Q: The target is the PX domain of sorting nexin-41 from Eremothecium gossypii.

Target sequence: AEGSLGALRIVDAGQYKDTFGNYAIGYTIAYEGRQVTRRYSEFDSLRQALARLLPTVIIPPIPSKHPLIRYFLNPLNAENDIRIIEKRRRLLSRFLNNCHDITDIREHTVFQKFLNPEYIW

Starting minibinder sequence: MSERERIKELLLAVADEQADLAEYAIQMPQGTPEETIRQLERIAEEGAQALIRVLREHGVFTEAARRFIRRAMAFWLEYLKREFEERQ

In silico complex, binder last:
């Protein structure tokens, strides 16, 4: 099939506990032999920063913060629904790889900092 | 999978498709802000009609379901408009 799926992979998606004990849904990105876990809001922040810093570049889309299907799921658990998490995993992986395919984005320090596990986003 | 679960799956698929169209329109606008707002309104209306059509085709349509769908789409549309305006 396709021998190259892109330079970045989201290898895990699920609840994680940050260093302060707070739980959130995190997406673990494997890139260049290293891994970093980022929350949806951090991806949203990255896209907004890229759009601001690179106004002539078409920034790839990310999945919606508030998808329509949540109105048809249990509202107390909508954001933790596996359908939403798996769609985000797939589409956020696509977002990162599409960004990486655009040289101006790939080489931008904000994009590289996002992928750096030593950088506190 | 029961018929009820199959119908729910179809409804979620329609909602997913309309959400994708709306998100793309907000993130990749193709014209004036006013044109984008009209596009979002069209996406919401077409989505509501598609959801209602699924219910009718499977024999489970009620006027209460129509009102629920219309209310949900109206709330979603207002959210989309606010999100778009914040990006301007």
């Amino acid at each position: 099939a396709e021998g190259s799926l892109g330079a970045l992979r989201i290898v895990d998606a699920g609840q994680y506990k940050d260093t302060f004990g707070n739980y959130a849904i995190g997406y673990t990105i494997a890139y260049e032999g290293r891994q970093v876990t980022r929350r949806y809001s951090e991806f949203d922040s990255l896209r907004q920063a890229l759009a601001r810093l690179l106004p002539t570049v078409i920034i790839p889309p990310i999945p919606s913060k508030h998808p329509l299907i949540r109105y048809f799921l249990n509202p107390l658990n909508a954001e933790n629904d596996i359908r939403i998490i798996e769609k985000r995993r797939r589409l956020l992986s696509r977002f990162l790889n599409n960004c990486h395919d655009i040289t101006d984005i790939r080489e931008h320090t904000v994009f590289q900092k996002f992928l750096n596990p030593e950088y506190i986003w | 999978m029961s018929e009820r679960e199959r119908i729910k799956e179809l409804l979620l698929a329609v909602a997913d498709e309309q959400a994708d169209l709306a998100e793309y329109a907000i993130q990749m606008p193709q014209g004036t802000p006013e044109e984008t707002i009209r596009q979002l309104e069209r996406i919401a209306e077409e989505g509501a009609q598609a959801l209602i059509r699924v219910l009718r085709e499977h024999g489970v349509f009620t006027e209460a379901a129509r009102r629920f769908i219309r209310r949900a789409m109206a709330f979603w549309l207002e959210y989309l408009k606010r999100e778009f305006e914040e990006r301007q």

A: All structures and binding outcomes here are computed predictions, not measurements.

Q: What does p.Asp16Ala, in the binder's first helix, do?

A: The variant is predicted to bind more weakly, so the starting design remains the running best. Asp16 lies against target Lys87 and forms a salt bridge with it. The alanine variant cannot be placed reliably on the target, but losing that charge pair is a likely cause.

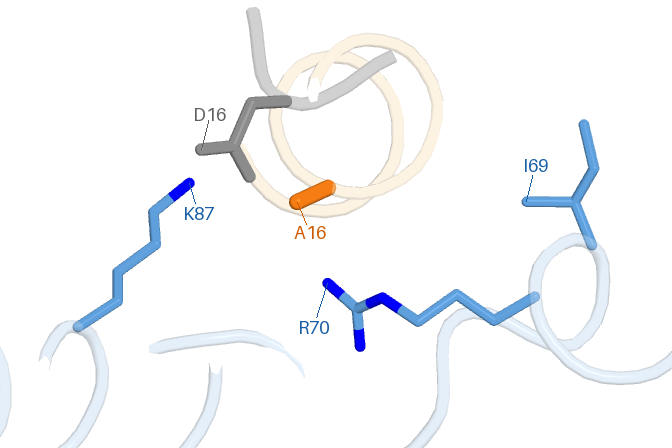
The p.Asp16Ala site, with the old side chain in gray, the new one in orange, and target Ile69, Arg70 and Lys87 in blue. Dashes in these pictures mark polar contacts in a single prediction; the text follows the consensus of the predictions, so the two can differ.

Q: How about p.Ala15Met with p.Gln27Ser, in the same helix?

A: The modelled interface deteriorates, and neither edit is kept. Ala15 sits against target Leu68 and Ile69. Gln27 rests on target Arg47 and Pro61 and hydrogen bonds to Arg47 and the Ile62 backbone. Methionine may crowd its site, or serine may fall short of those partners, but no dependable structure emerges to show either.

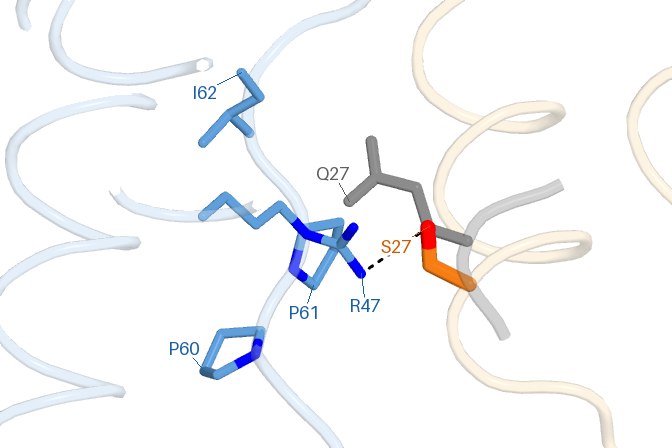
The p.Gln27Ser edit beside target Arg47, Pro60, Pro61 and Ile62.

Q: What happens with p.Phe68Ile, in the third helix?

A: Predicted binding is about the same, and the running best keeps Phe68. Its ring touches target Phe72, whereas isoleucine finds no consistent partner. Elsewhere, binder Arg87 gains a salt bridge to target Asp44. The ring contact may be dispensable, or the new bridge may offset its loss.

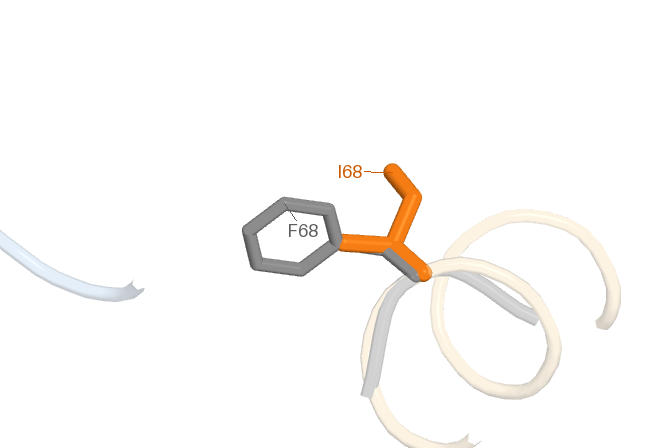
The p.Phe68Ile site, with the old binder laid onto the new pose and no target residue near enough to draw.

Q: And p.Gln27Met?

A: This edit is predicted to destabilize the complex and is dropped. Methionine has roughly glutamine's reach but lacks the amide that can hydrogen bond to target Arg47 and the Ile62 backbone. The variant's placement is uncertain, yet the result suggests that length alone is not enough here.

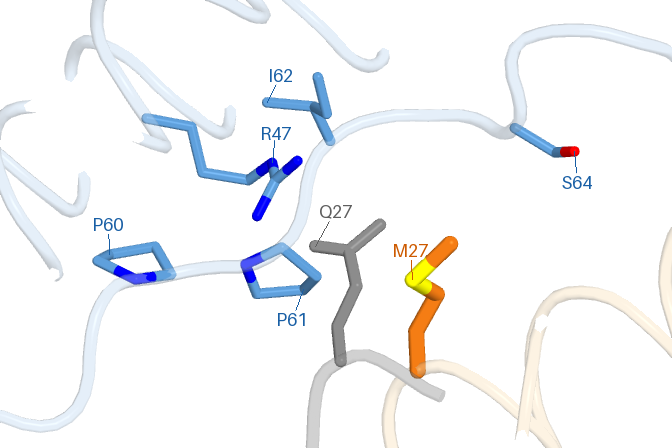
A view of p.Gln27Met with target Arg47, Pro61, Ile62 and Ser64.

Q: The next step pairs p.Gln27Ser with p.Trp76Phe. How does it fare?

A: Weaker binding is predicted, so the running best stands. Besides removing the Gln27 amide, this step shrinks the third-helix ring that lies against target Leu68 and Tyr71. The new contacts cannot be read with confidence, and the pair does not reveal what phenylalanine would do alone.

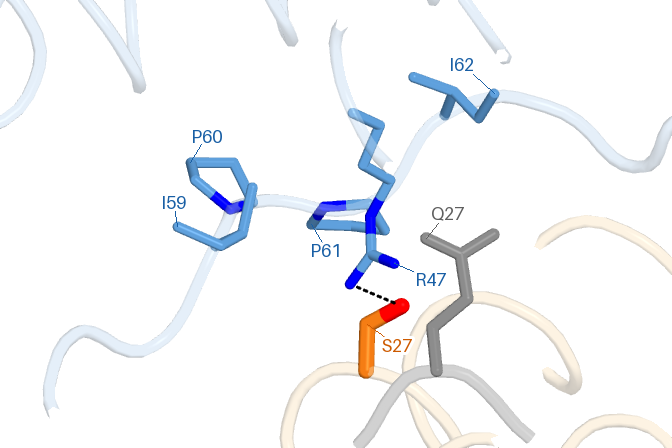
Target Arg47, Ile59, Pro60, Pro61 and Ile62 around p.Gln27Ser.

Q: What about p.Gln27Ser by itself?

A: It too is predicted to bind more weakly, and Gln27 stays. There is no trustworthy pose, but serine, though polar, is probably too short to span target Arg47 and the Ile62 backbone. Taken with the methionine result, this suggests the position needs both reach and hydrogen bonding.

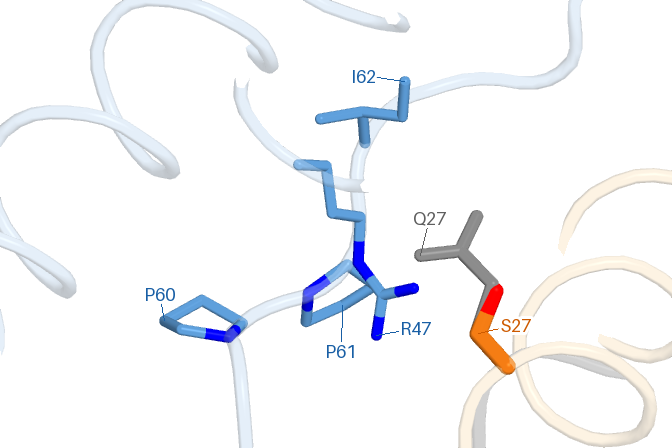
The p.Gln27Ser variant laid onto the earlier design's pose, with target Arg47, Pro60, Pro61 and Ile62.

Q: What comes of p.Asp20Ala, in the first helix?

A: The modelled interface deteriorates, and the edit is set aside. Asp20 sits a helical turn from Asp16 and also forms a salt bridge with target Lys87. With alanine, the binder has no well-defined position. The lysine seems to favor having both carboxylates nearby.

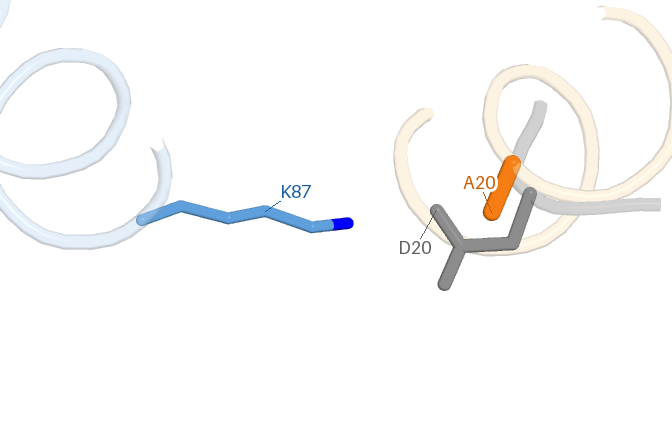
The p.Asp20Ala edit and target Lys87.

Q: And p.Asp16Ser together with p.Ala19Met?

A: The pair is predicted to destabilize the complex, so neither goes forward. Serine cannot supply the charge that Asp16 offers target Lys87, and methionine adds bulk where Ala19 only grazes target Leu68. Either could matter, and the predicted arrangement is too uncertain to tell.

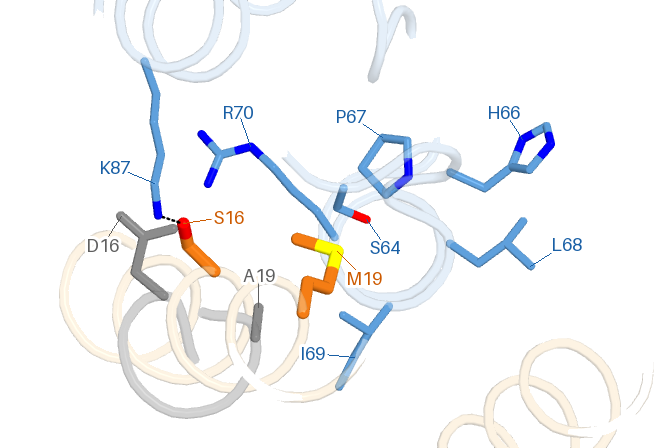
The p.Ala19Met and p.Asp16Ser edits among target Ser64, His66, Pro67, Leu68, Ile69, Arg70 and Lys87.

Q: What does p.Glu23Asn, also in the first helix, do?

A: This variant is predicted to bind far more tightly and becomes the running best. Glu23 simply leans on target Ser64. Asn23 keeps that contact and adds a hydrogen bond to the backbone of target Ile62. Its shorter, neutral side chain can donate a hydrogen bond, which glutamate normally cannot, and that probably suits this loop.

Other contacts change too. Binder Lys8 gains a salt bridge to target Glu79, Trp76 hydrogen bonds to the target's His66 backbone, and Tyr79 meets target Tyr71, while Ala15 loses touch with target Ile69. The benefit may therefore extend beyond the edited site.

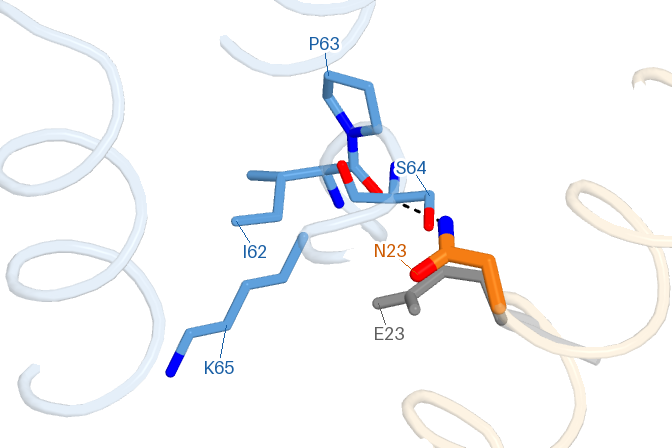
A view of p.Glu23Asn with target Ile62, Pro63, Ser64 and Lys65.

Q: On that design, what follows from p.Ala19Thr and p.Glu83Asp?

A: The modelled interface improves, and both edits join Asn23 in the running best. Where Ala19 hardly reaches target Leu68, Thr19 hydrogen bonds to its backbone and rests against target Pro67. In the third helix, Glu83 touches target Lys65 and His66, while the shorter Asp83 retains only His66. The threonine hydroxyl offers a plausible explanation, but neither edit is tested alone, so the credit belongs to the pair.

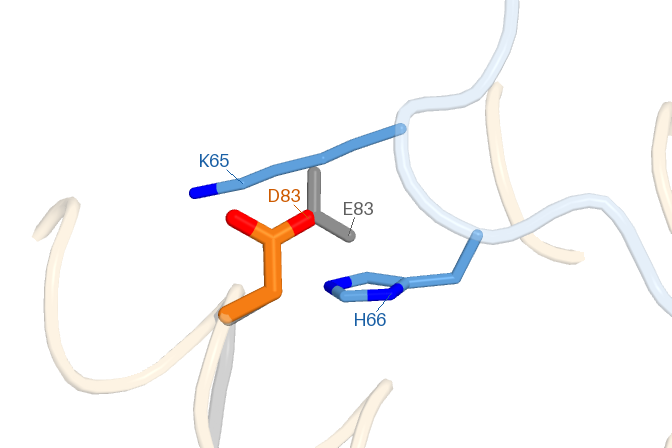
The p.Glu83Asp edit beside target Lys65 and His66.

Q: How do p.Ala15Leu and p.Gln27Arg fare together?

A: They are predicted to destabilize the complex severely and are discarded. In the running best, Ala15 nestles against target Leu68 and Phe72, and Gln27 engages target Arg47, Pro61 and Ile62. Leucine may be too large, and arginine would bring positive charge close to Arg47. Both ideas are inferences, since the variant has no reliable placement.

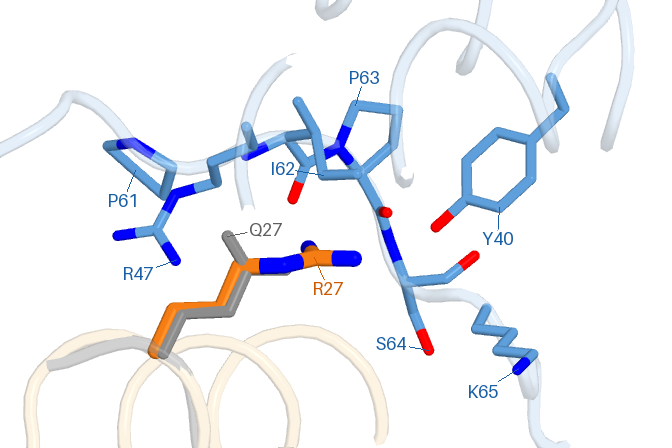
The p.Gln27Arg edit, with the variant laid onto the earlier design's pose, near target Tyr40, Arg47 and Pro61 through Lys65.

Q: What about p.Asn23Lys?

A: Binding is predicted to be much weaker, so Asn23 stays. The prediction does not settle on a clear complex. A long, positive lysine is probably a poor substitute for the compact amide that sits by target Ser64 and bonds to the Ile62 backbone.

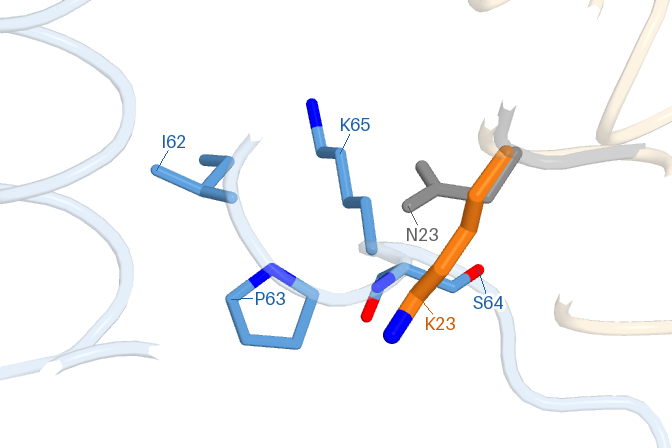
The p.Asn23Lys variant laid onto the earlier design's pose, with target Ile62, Pro63, Ser64 and Lys65.

Q: And p.Asp83Asn, in the third helix?

A: The modelled interface is essentially unchanged, and the running best retains Asp83. Both side chains lie against target His66. They are similar in shape, so the negative charge appears unimportant for this contact.

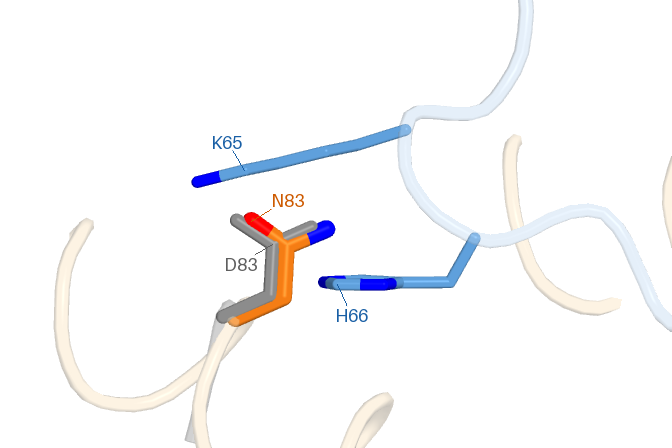
Target Lys65 and His66 next to p.Asp83Asn.

Q: What is the effect of p.Asp20Gln?

A: The modelled interface deteriorates sharply, and the edit is not kept. The salt bridge to target Lys87 disappears, and Gln20 makes no lasting contact in its place. Farther along the helix, Gln27 loses its backbone hydrogen bond to target Arg47 and its close fit against Ile62. As with alanine, the missing charge is the likely cause, and this bridge may also help seat the rest of the helix.

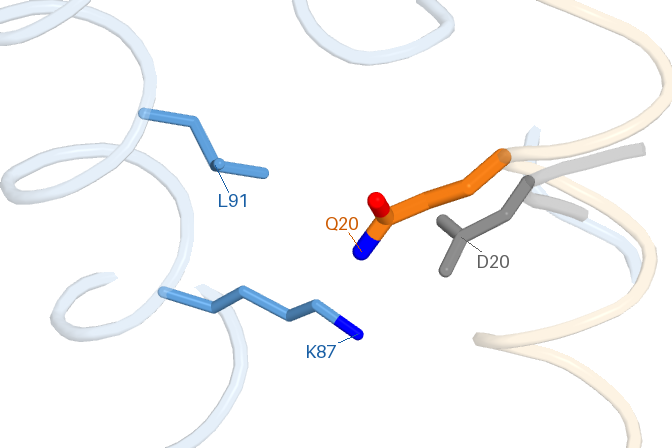
The p.Asp20Gln edit with target Lys87 and Leu91.

Q: How about p.Arg87Ser, near the binder's C-terminus?

A: Predicted binding hardly changes, so the running best stands. Binder Arg87 forms a salt bridge with target Asp44 but also lies near the like-charged target Arg47. Serine gives up both, and binder Leu80 gains contact with target His66. The lost attraction and the relieved repulsion may roughly cancel.

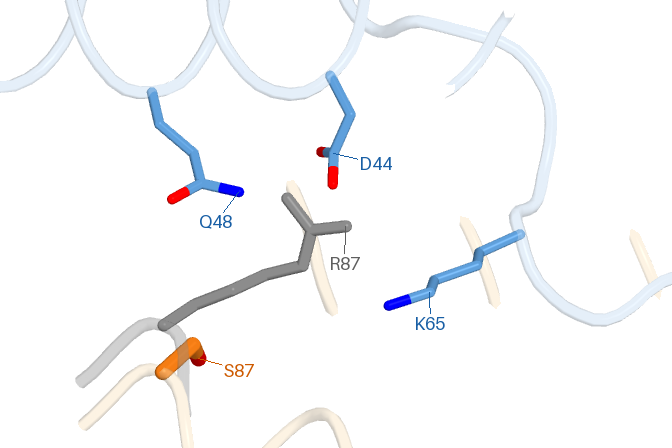
A view of p.Arg87Ser with target Asp44, Gln48 and Lys65.

Q: What does p.Ala72Met, in the third helix, do?

A: It is predicted to destabilize the complex and is dropped. Binder Ala72 touches target Phe72, and methionine reaches target Ile69 and Leu73 as well, but the binder shifts. Its Leu12 trades target Ile69 and Arg83 for Arg70 and Asn74, its Lys8 gains a hydrogen bond to Asn74, and its Ala15 leaves target Leu68. The extra bulk seems to buy local contact at the expense of the overall fit.

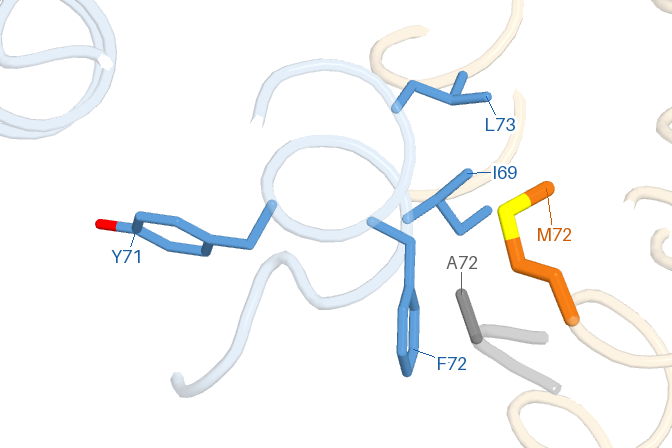
Target Ile69, Tyr71, Phe72 and Leu73 around p.Ala72Met.

Q: And a step combining p.Glu9Phe with p.Met73Phe?

A: The complex is predicted to be about as stable as before, and neither edit is carried forward. In the first helix, Glu9 forms a salt bridge with target Arg83, while Phe9 has no regular partner. In the third, Phe73 keeps methionine's contact with target Leu68 and adds Phe72. Binder Lys8 also ends up near the positive target Arg83. Gains and losses may balance, or each may be small.

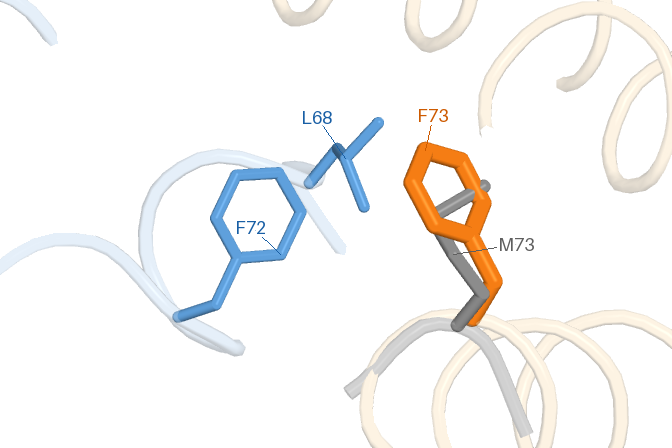
The p.Met73Phe edit beside target Leu68 and Phe72.

Q: What happens with p.Asn23Tyr?

A: The variant is predicted to bind far more weakly, and Asn23 is retained. Tyrosine lies against target Ser64 and Lys65 but lacks the hydrogen bond to the Ile62 backbone. Although binder Ala15 regains target Ile69, Asp16 loses its bridge to target Lys87, and Gln27 and Trp76 no longer fit closely against target Ile62 and His66, respectively. Glutamate, lysine and tyrosine all trail asparagine, suggesting that this spot suits a compact side chain able to bond to the backbone.

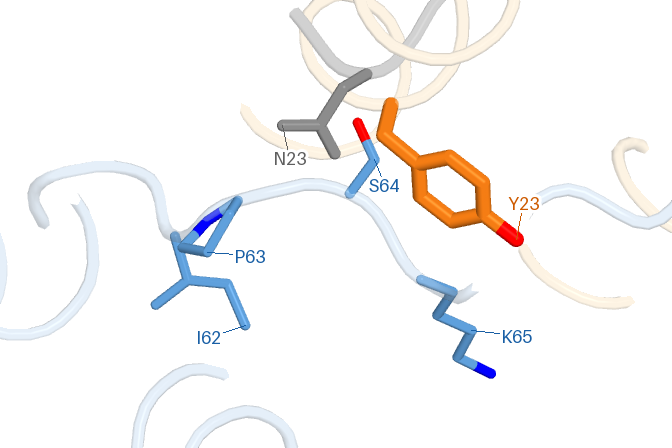
A view of p.Asn23Tyr with target Ile62, Pro63, Ser64 and Lys65.

Q: Which design is best overall?

A: It is the one carrying p.Ala19Thr, p.Glu23Asn and p.Glu83Asp. It is predicted to bind far more tightly than the starting design, and its interface is modelled with confidence.

Its sequence: MSERERIKELLLAVADEQTDLANYAIQMPQGTPEETIRQLERIAEEGAQALIRVLREHGVFTEAARRFIRRAMAFWLEYLKRDFEERQ

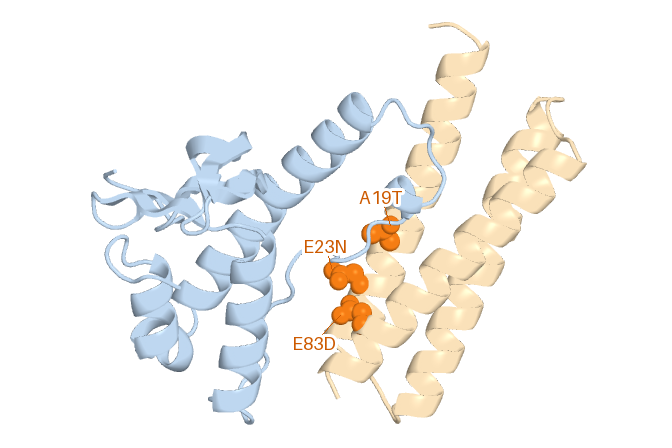
The whole final complex, with the target in pale blue, the binder in pale orange, and side chains that differ from the start as orange spheres.

Q: So what does this target want from a binder?

A: The predictions favor a first helix with closely fitted polar side chains. Asn23 and Gln27 bond to the target's loop backbone at Ile62, and Gln27 also holds target Arg47. Asp16 and Asp20 supply negative charge to target Lys87. Thr19 bonds to the target's Leu68 backbone, though its benefit is seen only together with Asp83.

Beside these, binder Leu12, Ala15, Ala72, Met73, Trp76 and Tyr79 offer nonpolar and aromatic surface to the target patch of Leu68, Ile69, Tyr71 and Phe72. Alanine is favored over methionine at binder position 72, while the others are not tested singly. Binder positions 68, 83 and 87 tolerate the single edits tried, as do 9 and 73 when changed together.

The predictions argue against neutralizing Asp16 or Asp20, replacing the Gln27 amide, putting long or bulky side chains at position 23, and adding bulk that moves the binder out of its seat.